# Nanobody variants against a DUF6538 domain-containing protein

A helix-borne tryptophan marked the binding site on the target, a DUF6538 domain-containing protein from Pseudomonadota. The binder was a 120-residue nanobody. Nothing here was measured: every structure and outcome was computed.

Target sequence: MPKYLCREGSRFLFRRRVPDLLQDRLGCREIYRSLKTTVPKVARQRAAALFLASERVFAMAEVTELTDDDIRAAARHWLAQERWQET

Starting nanobody: QVQLQESGGGLVQAGGSLRLSCAASGRTDSISAMAWFRQTPGKEREFVAAIYLDTGYTLYADSVKGRLTISRGNAKNTVSLQMNVLKPDDTAVYYCAALAEDGYKAKWYWGQGTQVTVSS

In silico complex, binder last:
Amino acid sequence: MPKYLCREGSRFLFRRRVPDLLQDRLGCREIYRSLKTTVPKVARQRAAALFLASERVFAMAEVTELTDDDIRAAARHWLAQERWQET
Amino acid sequence: QVQLQESGGGLVQAGGSLRLSCAASGRTDSISAMAWFRQTPGKEREFVAAIYLDTGYTLYADSVKGRLTISRGNAKNTVSLQMNVLKPDDTAVYYCAALAEDGYKAKWYWGQGTQVTVSS
Repeated sequence: MPKYLCREGSRFLFRRRVPDLLQDRLGCREIYRSLKTTVPKVARQRAAALFLASERVFAMAEVTELTDDDIRAAARHWLAQERWQET
Repeated sequence: QVQLQESGGGLVQAGGSLRLSCAASGRTDSISAMAWFRQTPGKEREFVAAIYLDTGYTLYADSVKGRLTISRGNAKNTVSLQMNVLKPDDTAVYYCAALAEDGYKAKWYWGQGTQVTVSS
């Protein structure tokens, strides 16, 4: 199980620390999301999608010329794209 | 790997216009955004504009808003930068960049740059 894929009871969660240098820019210390599933194969697929979305956000947050508002908008853009129904 | 090729740079008088283009090749299916950066000698590279390839949503540095416009090109994985009302301060090497997946990571891939020179 990847480090960013966690289990609480029967449910799977995505949990990933924001790099220290980026926490102020993003306004959070951790990305934490329900994967809305109890099925391990589905959880792995959804967690991988959030991992890549968070990587895109971190790469944007490294651009010093962007404002914190622009970076937080990028976070909303790519992290909110990953939406699922309960399974 | 993603490769990027810029074109359209050159010399232009202040107040003039120029259009830059950039085409991506290689593993282009993983590109989520494309962008322009610029660098003058002795200064750090600065962000100019970006566009999300899925939605066409654009971001601009404050210094260029209203004068420079990023857009998706006619060909897939191509972007352009329309540069209007150019100022000597816009003189720089302009780099195309793509934000793309490389294994577990997303990272910026960079072109070789194209020189834009704005004379007074």

Numbering runs sequentially along each chain, not by an antibody scheme. All changes were in the binder, and each mutant was compared with the parent sequence, the best design at that point.

Initially, binder S32, A33, Y52 and L99 surrounded that tryptophan, target W78. CDR2 faced target A74 and H77, CDR3 lay along target E55 to V63, and framework F37 and F47 covered the target loop containing V63, E65 and L66.

## E101K and A106D

Taken together, E101K and A106D in CDR3 appeared to disfavor predicted binding strongly. Binder E101 had grazed target L52, and binder A106 had rested on target E55 and R56. The mutant could not be placed reliably. Aspartate may have been repelled by E55, but neither change was isolated.

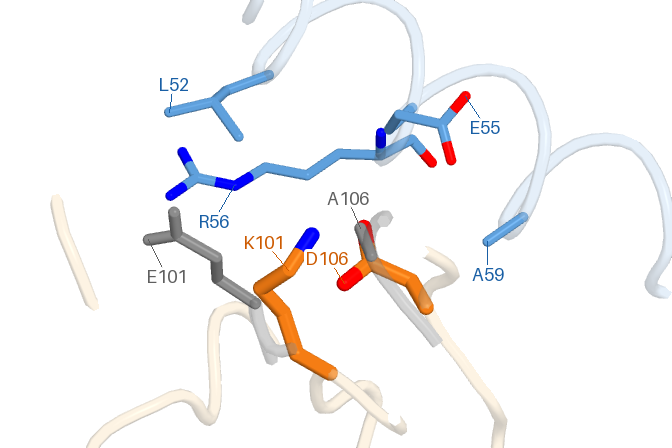
A106D and E101K near target L52, E55, R56 and A59, with old side chains gray, new ones orange and target residues blue. Here and below, any dashes link polar atoms that lie close in one sampled model; only those that persist from model to model count as bonds in the text.

## Y52T and Y104F

Against the parent sequence, Y52T with Y104F was predicted to give a poorer binder. In CDR2, tyrosine had spanned target A74, H77 and W78, whereas threonine reached only W78, perhaps being too short. In CDR3, F104 settled against target F51, which tyrosine had only brushed. Binder S32 also lost target W78.

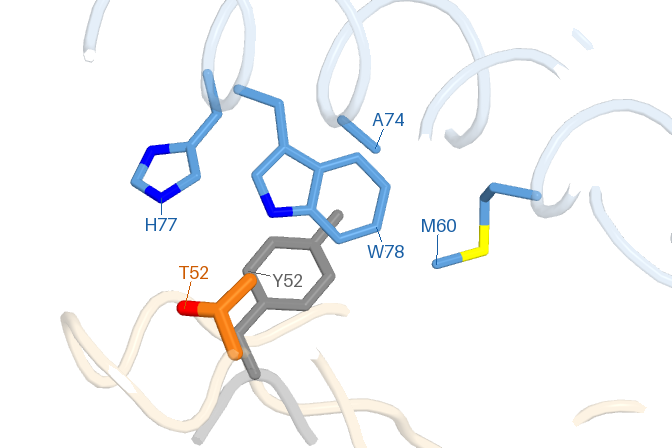
Y52T with target M60, A74, H77 and W78.

## L59S

Relative to the parent sequence, L59S in CDR2 left the modelled association essentially unaltered. Leucine had skimmed target M60 and D70, and serine skimmed only D70, so there was probably little to lose. Leucine was retained.

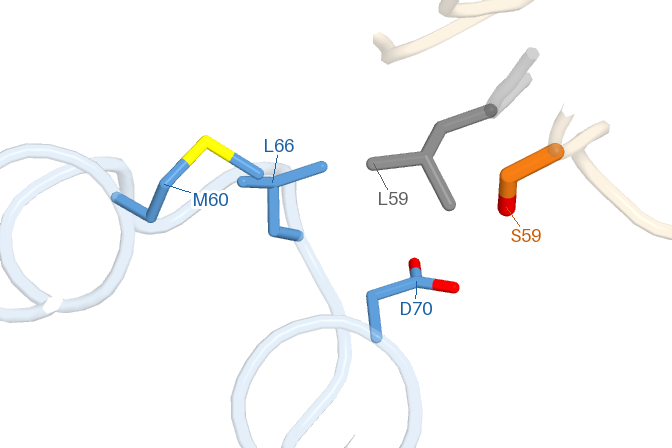
L59S with target M60, L66 and D70.

## Y52H and T55L

For Y52H with T55L, the prediction was a large decrease in binding. Both original CDR2 residues had contacted target H77, with tyrosine also covering A74 and W78. No dependable complex emerged, so the more polar histidine and the bulkier leucine both remained possible causes.

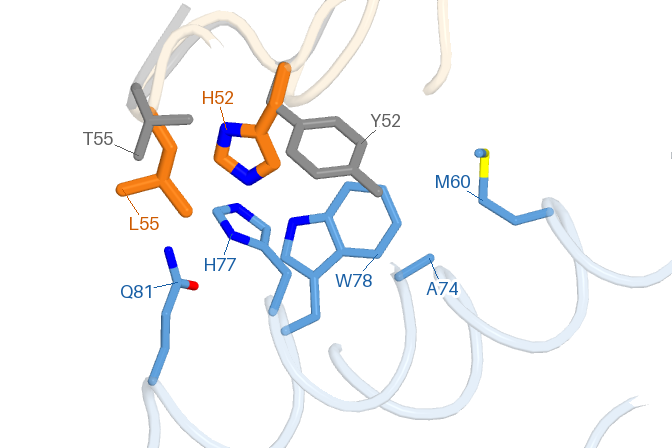
Y52H and T55L, laid onto the earlier pose, with target M60, A74, H77, W78 and Q81.

## E101Y

Taken on its own, E101Y appeared to favor predicted binding. Where glutamate had hardly met target L52, tyrosine lay against target L52 and R56, hydrogen-bonding to the L52 backbone and to R56. The backbone of binder A106 gained a hydrogen bond to target E55, although binder S32 and D54 lost contacts with target W78 and H77, respectively. The new contacts or the removal of an acid near E55 could have helped. This mutant became the parent sequence.

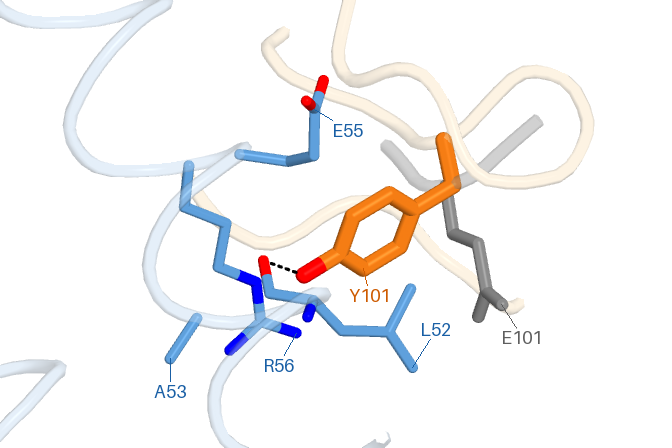
E101Y with target L52, A53, E55 and R56.

## L99Y

Against the parent sequence, L99Y in CDR3 was predicted to give a much poorer binder. Leucine had nestled among target R56, M60 and W78. With tyrosine, no credible binding arrangement was found, suggesting that this central space could not accommodate the ring.

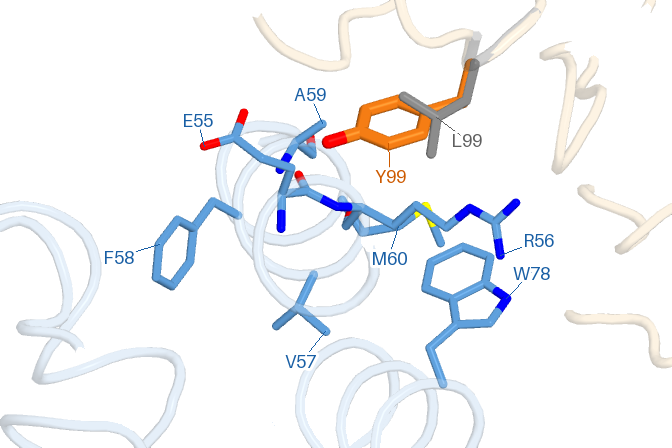
L99Y, laid onto the earlier pose, with target E55 through M60 and W78.

## T55L and L99I

Relative to the parent sequence, T55L with L99I greatly weakened the modelled association. Threonine had touched target H77, and leucine target R56, M60 and W78, but the mutant had no reliable placement. Isoleucine branches nearer the backbone and may have fitted poorly. However, T55L had now appeared twice in such mutants and was equally suspect.

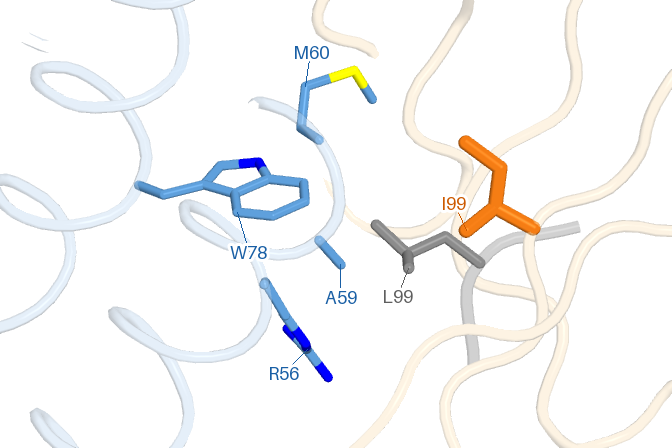
L99I with target R56, A59, M60 and W78.

## L59M

For L59M, the prediction was no appreciable shift in binding. Methionine made fuller contact with target M60 and D70, and binder S32 and D54 regained target W78 and H77, respectively. These additions brought no evident advantage, so leucine stayed at this apparently tolerant position.

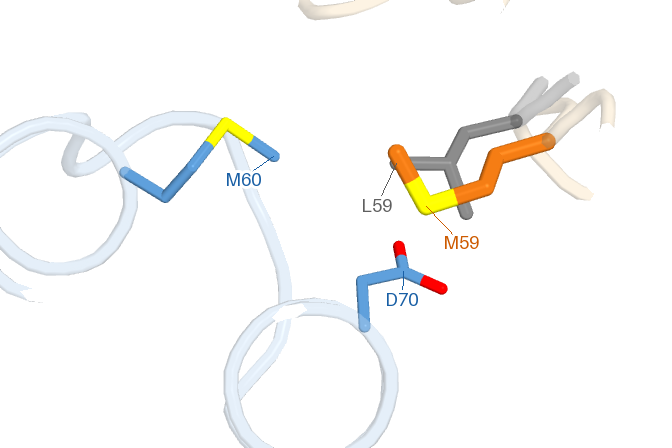
L59M with target M60 and D70.

## Y52L

Taken on its own, Y52L appeared to favor predicted binding. Leucine kept tyrosine's contacts with target A74, H77 and W78, while binder Y57 gained target A73. A compact hydrophobic side chain may have let CDR2 sit better against the helix. Y52L joined E101Y in the parent sequence.

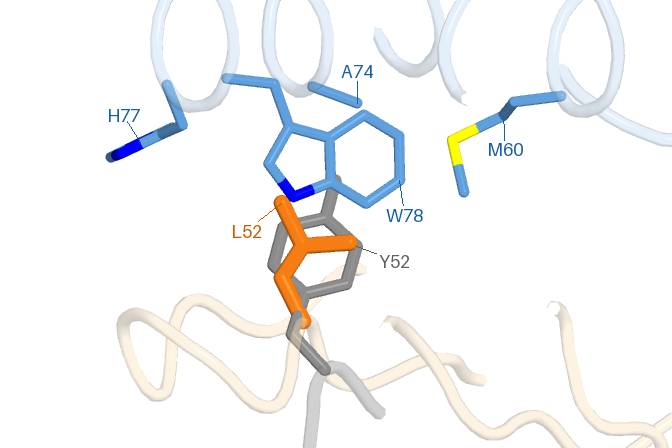
Y52L with target M60, A74, H77 and W78.

## Y57L

Against the parent sequence, Y57L in CDR2 was predicted to give a poorer binder. Tyrosine had bridged target A73 and H77, whereas leucine held only H77, probably for lack of reach.

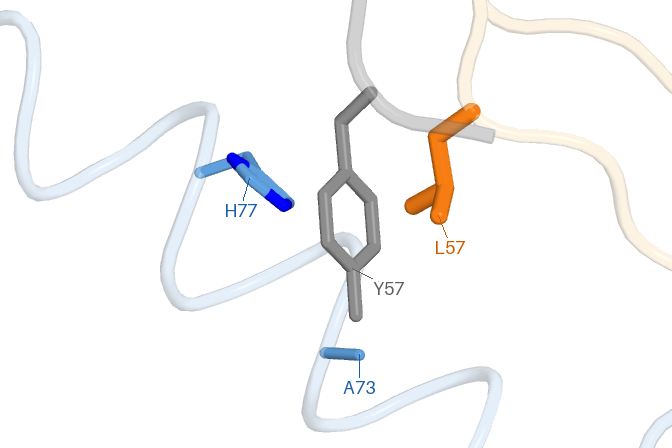
Y57L with target A73 and H77.

## A33S and K105R

Relative to the parent sequence, A33S with K105R weakened the modelled association. In CDR1, serine loosened alanine's contact with target W78. In CDR3, arginine formed a salt bridge with target E55, which lysine had only grazed, but approached the like-charged target R16. Binder L52 lost target A74, and binder A106 lost target R56. Looser packing or repulsion could have been responsible.

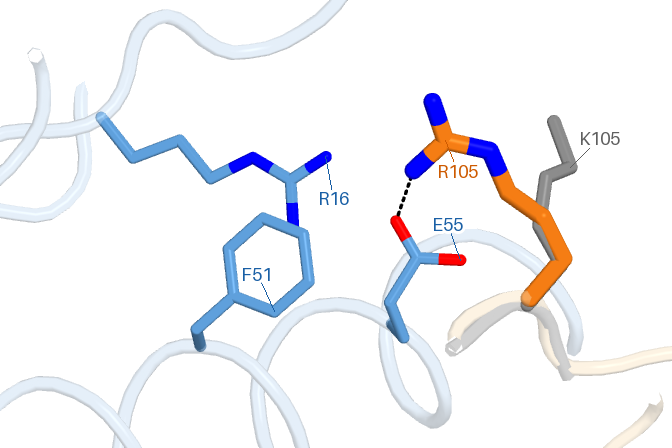
K105R with target R16, F51 and E55.

## T55V and D102E

For T55V with D102E, the prediction was an increase in binding. Valine packed against target H77, which threonine by then scarcely reached. CDR3 position 102 made no lasting target contact with either acid. Replacing a hydroxyl with a methyl beside the histidine ring was a plausible explanation, but was not tested alone. Both changes entered the parent sequence.

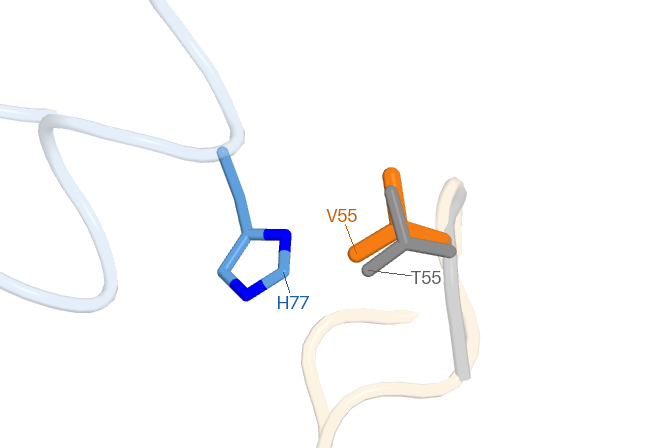
T55V with target H77.

## Y101S

Taken on its own, Y101S appeared roughly neutral for predicted binding. Serine lost all of tyrosine's packing and hydrogen bonds with target L52 and R56, so the contacts did not explain the result. The earlier gain may have owed more to removing glutamate than to adding the ring. Tyrosine was kept.

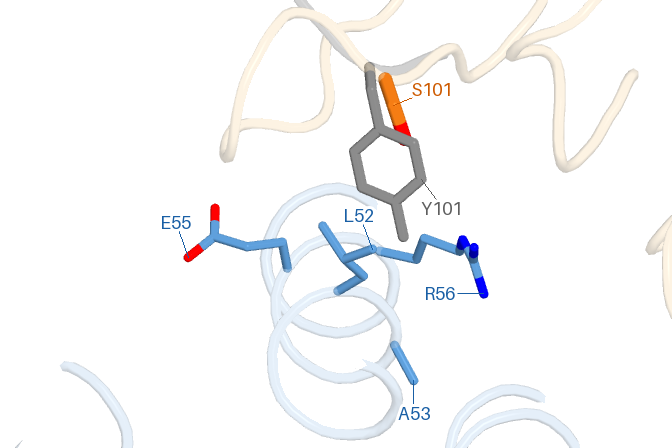
Y101S with target L52, A53, E55 and R56.

## Y57D and Y101R

Against the parent sequence, Y57D with Y101R was predicted to give a far poorer binder, with no trustworthy complex. Aspartate removed the ring covering target A73 and H77, while arginine put positive charge where tyrosine had met target L52 and R56. Either could have disrupted the interface.

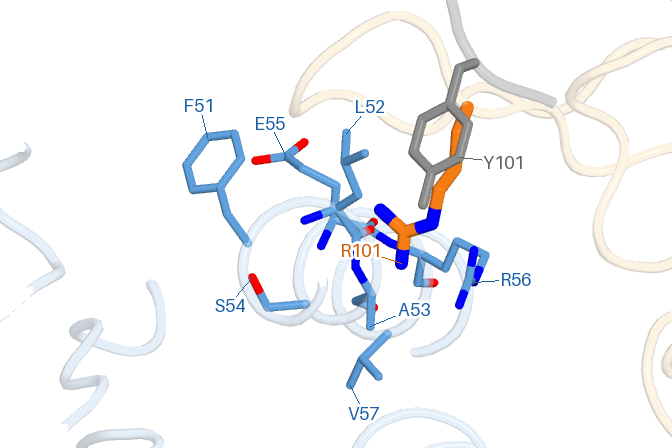
Y101R, laid onto the earlier pose, with target F51 through V57.

## L52W

Relative to the parent sequence, L52W greatly weakened the modelled association. Tryptophan touched target H77 in addition to leucine's partners at that stage, A74 and W78. However, binder A33 lost target W78, and binder D54 exchanged its salt bridge with target R56 and hydrogen bond to W78 for a hydrogen bond to target Q81. The large ring probably displaced its neighbors.

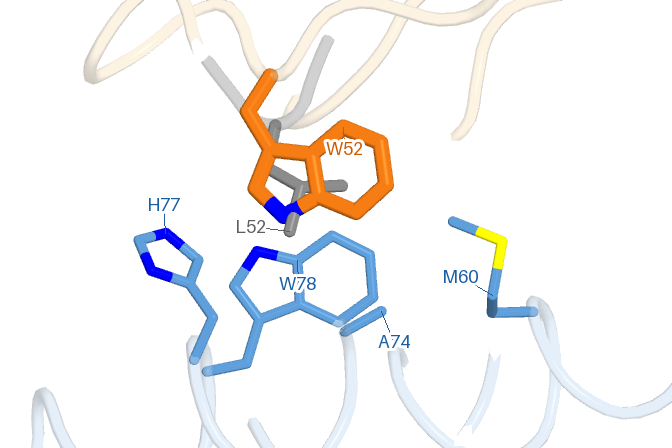
L52W with target M60, A74, H77 and W78.

## A106V

For A106V, the prediction was a large decrease in binding. Valine kept alanine's contact with target E55 but traded target R56 for A59. So large a penalty for a modest addition of bulk suggested that CDR3 lay very close to the helix here.

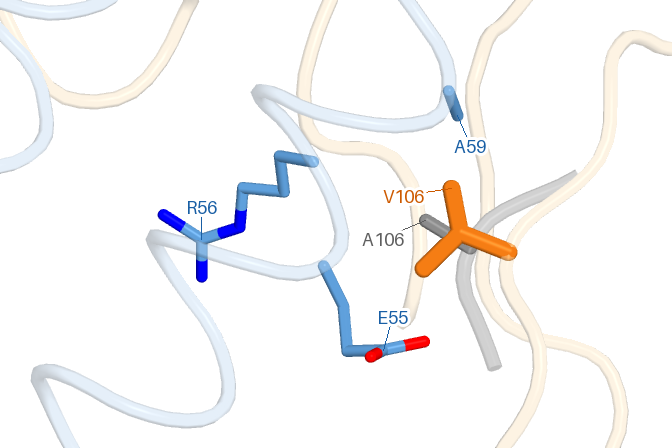
A106V with target E55, R56 and A59.

## Y57H

Taken on its own, Y57H appeared to disfavor predicted binding. Like leucine, histidine retained target H77 and lost A73. A smaller aromatic ring was apparently no substitute for the length of tyrosine.

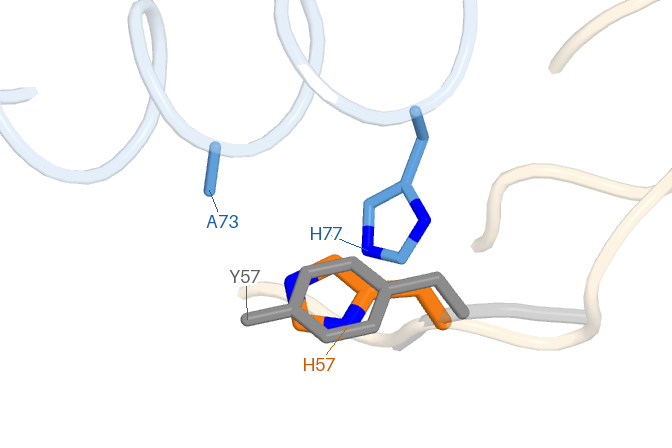
Y57H with target A73 and H77.

## L52N

Against the parent sequence, L52N was predicted to give a much poorer binder. Asparagine lost target A74 and only brushed H77 and W78. Binder A33 and D54 lost target W78, and binder Y57 lost target A73, despite some new contacts elsewhere. Because asparagine is close to leucine in size, polarity was the likely cause.

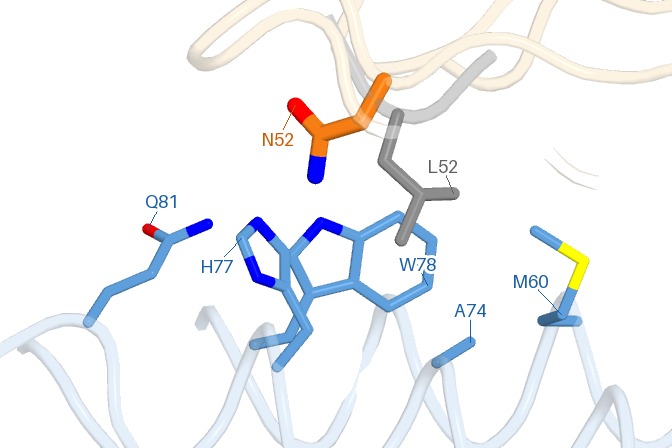
L52N with target M60, A74, H77, W78 and Q81.

## D54T and Y101D

Relative to the parent sequence, D54T with Y101D weakened the modelled association. In CDR2, threonine gave up aspartate's salt bridge with target R56 and hydrogen bond to W78, bonding instead to target Q81. D101 formed its own salt bridge with R56 in place of tyrosine's contacts. The loss of binder D54, the return of an acid at 101, or both could have explained the decline.

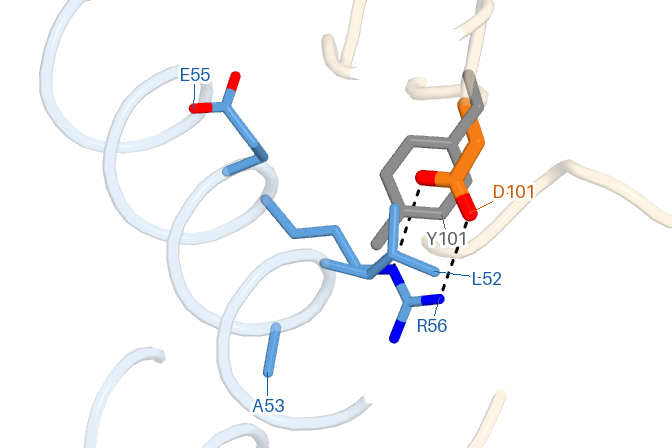
Y101D with target L52, A53, E55 and R56.

## Final design and preferences of the site

The best design carried Y52L, T55V, E101Y and D102E. Its interface was modelled with confidence, and its predicted binding was far better than that of the starting nanobody.

Final nanobody: QVQLQESGGGLVQAGGSLRLSCAASGRTDSISAMAWFRQTPGKEREFVAAILLDVGYTLYADSVKGRLTISRGNAKNTVSLQMNVLKPDDTAVYYCAALAYEGYKAKWYWGQGTQVTVSS

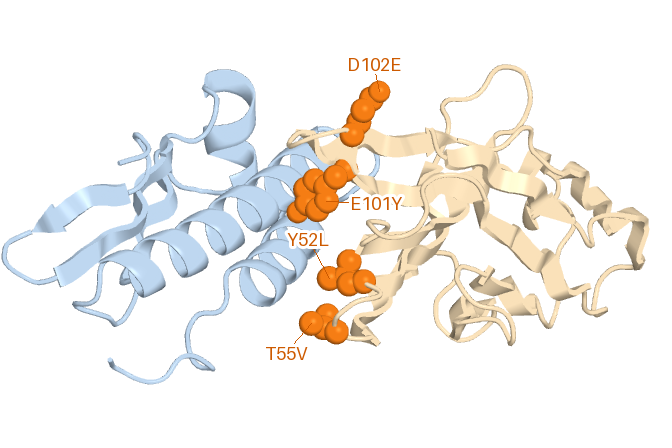
The final complex, with the target pale blue, the binder pale orange and side chains differing from the start as orange spheres.

The predictions favored closely fitted nonpolar side chains around target W78. Leucine was preferred at binder position 52, where polar and larger residues fared worse. Binder L99 and A106, both beside target R56, were best left unchanged, since tyrosine and valine, respectively, carried heavy penalties. Binder A33 also lay against W78, although its replacement was never isolated.

Along target A73 and H77, the predictions favored tyrosine at binder 57 over shorter residues. Valine at binder 55 and the salt bridge from binder D54 to target R56 had support only from paired changes. Binder 101 accepted neutral tyrosine or serine, whereas charged residues there occurred only in poorer designs. Binder 59 tolerated leucine, serine and methionine.

The remaining contacts were never varied: binder W108 met target A59, M60 and V63, while framework F37, R45 and F47 held the target loop, with R45 forming a salt bridge to E65. Overall, the predictions favored preserving this fit and avoiding extra bulk at binder 52, 99 and 106, polarity at 52, and probably charge at 101.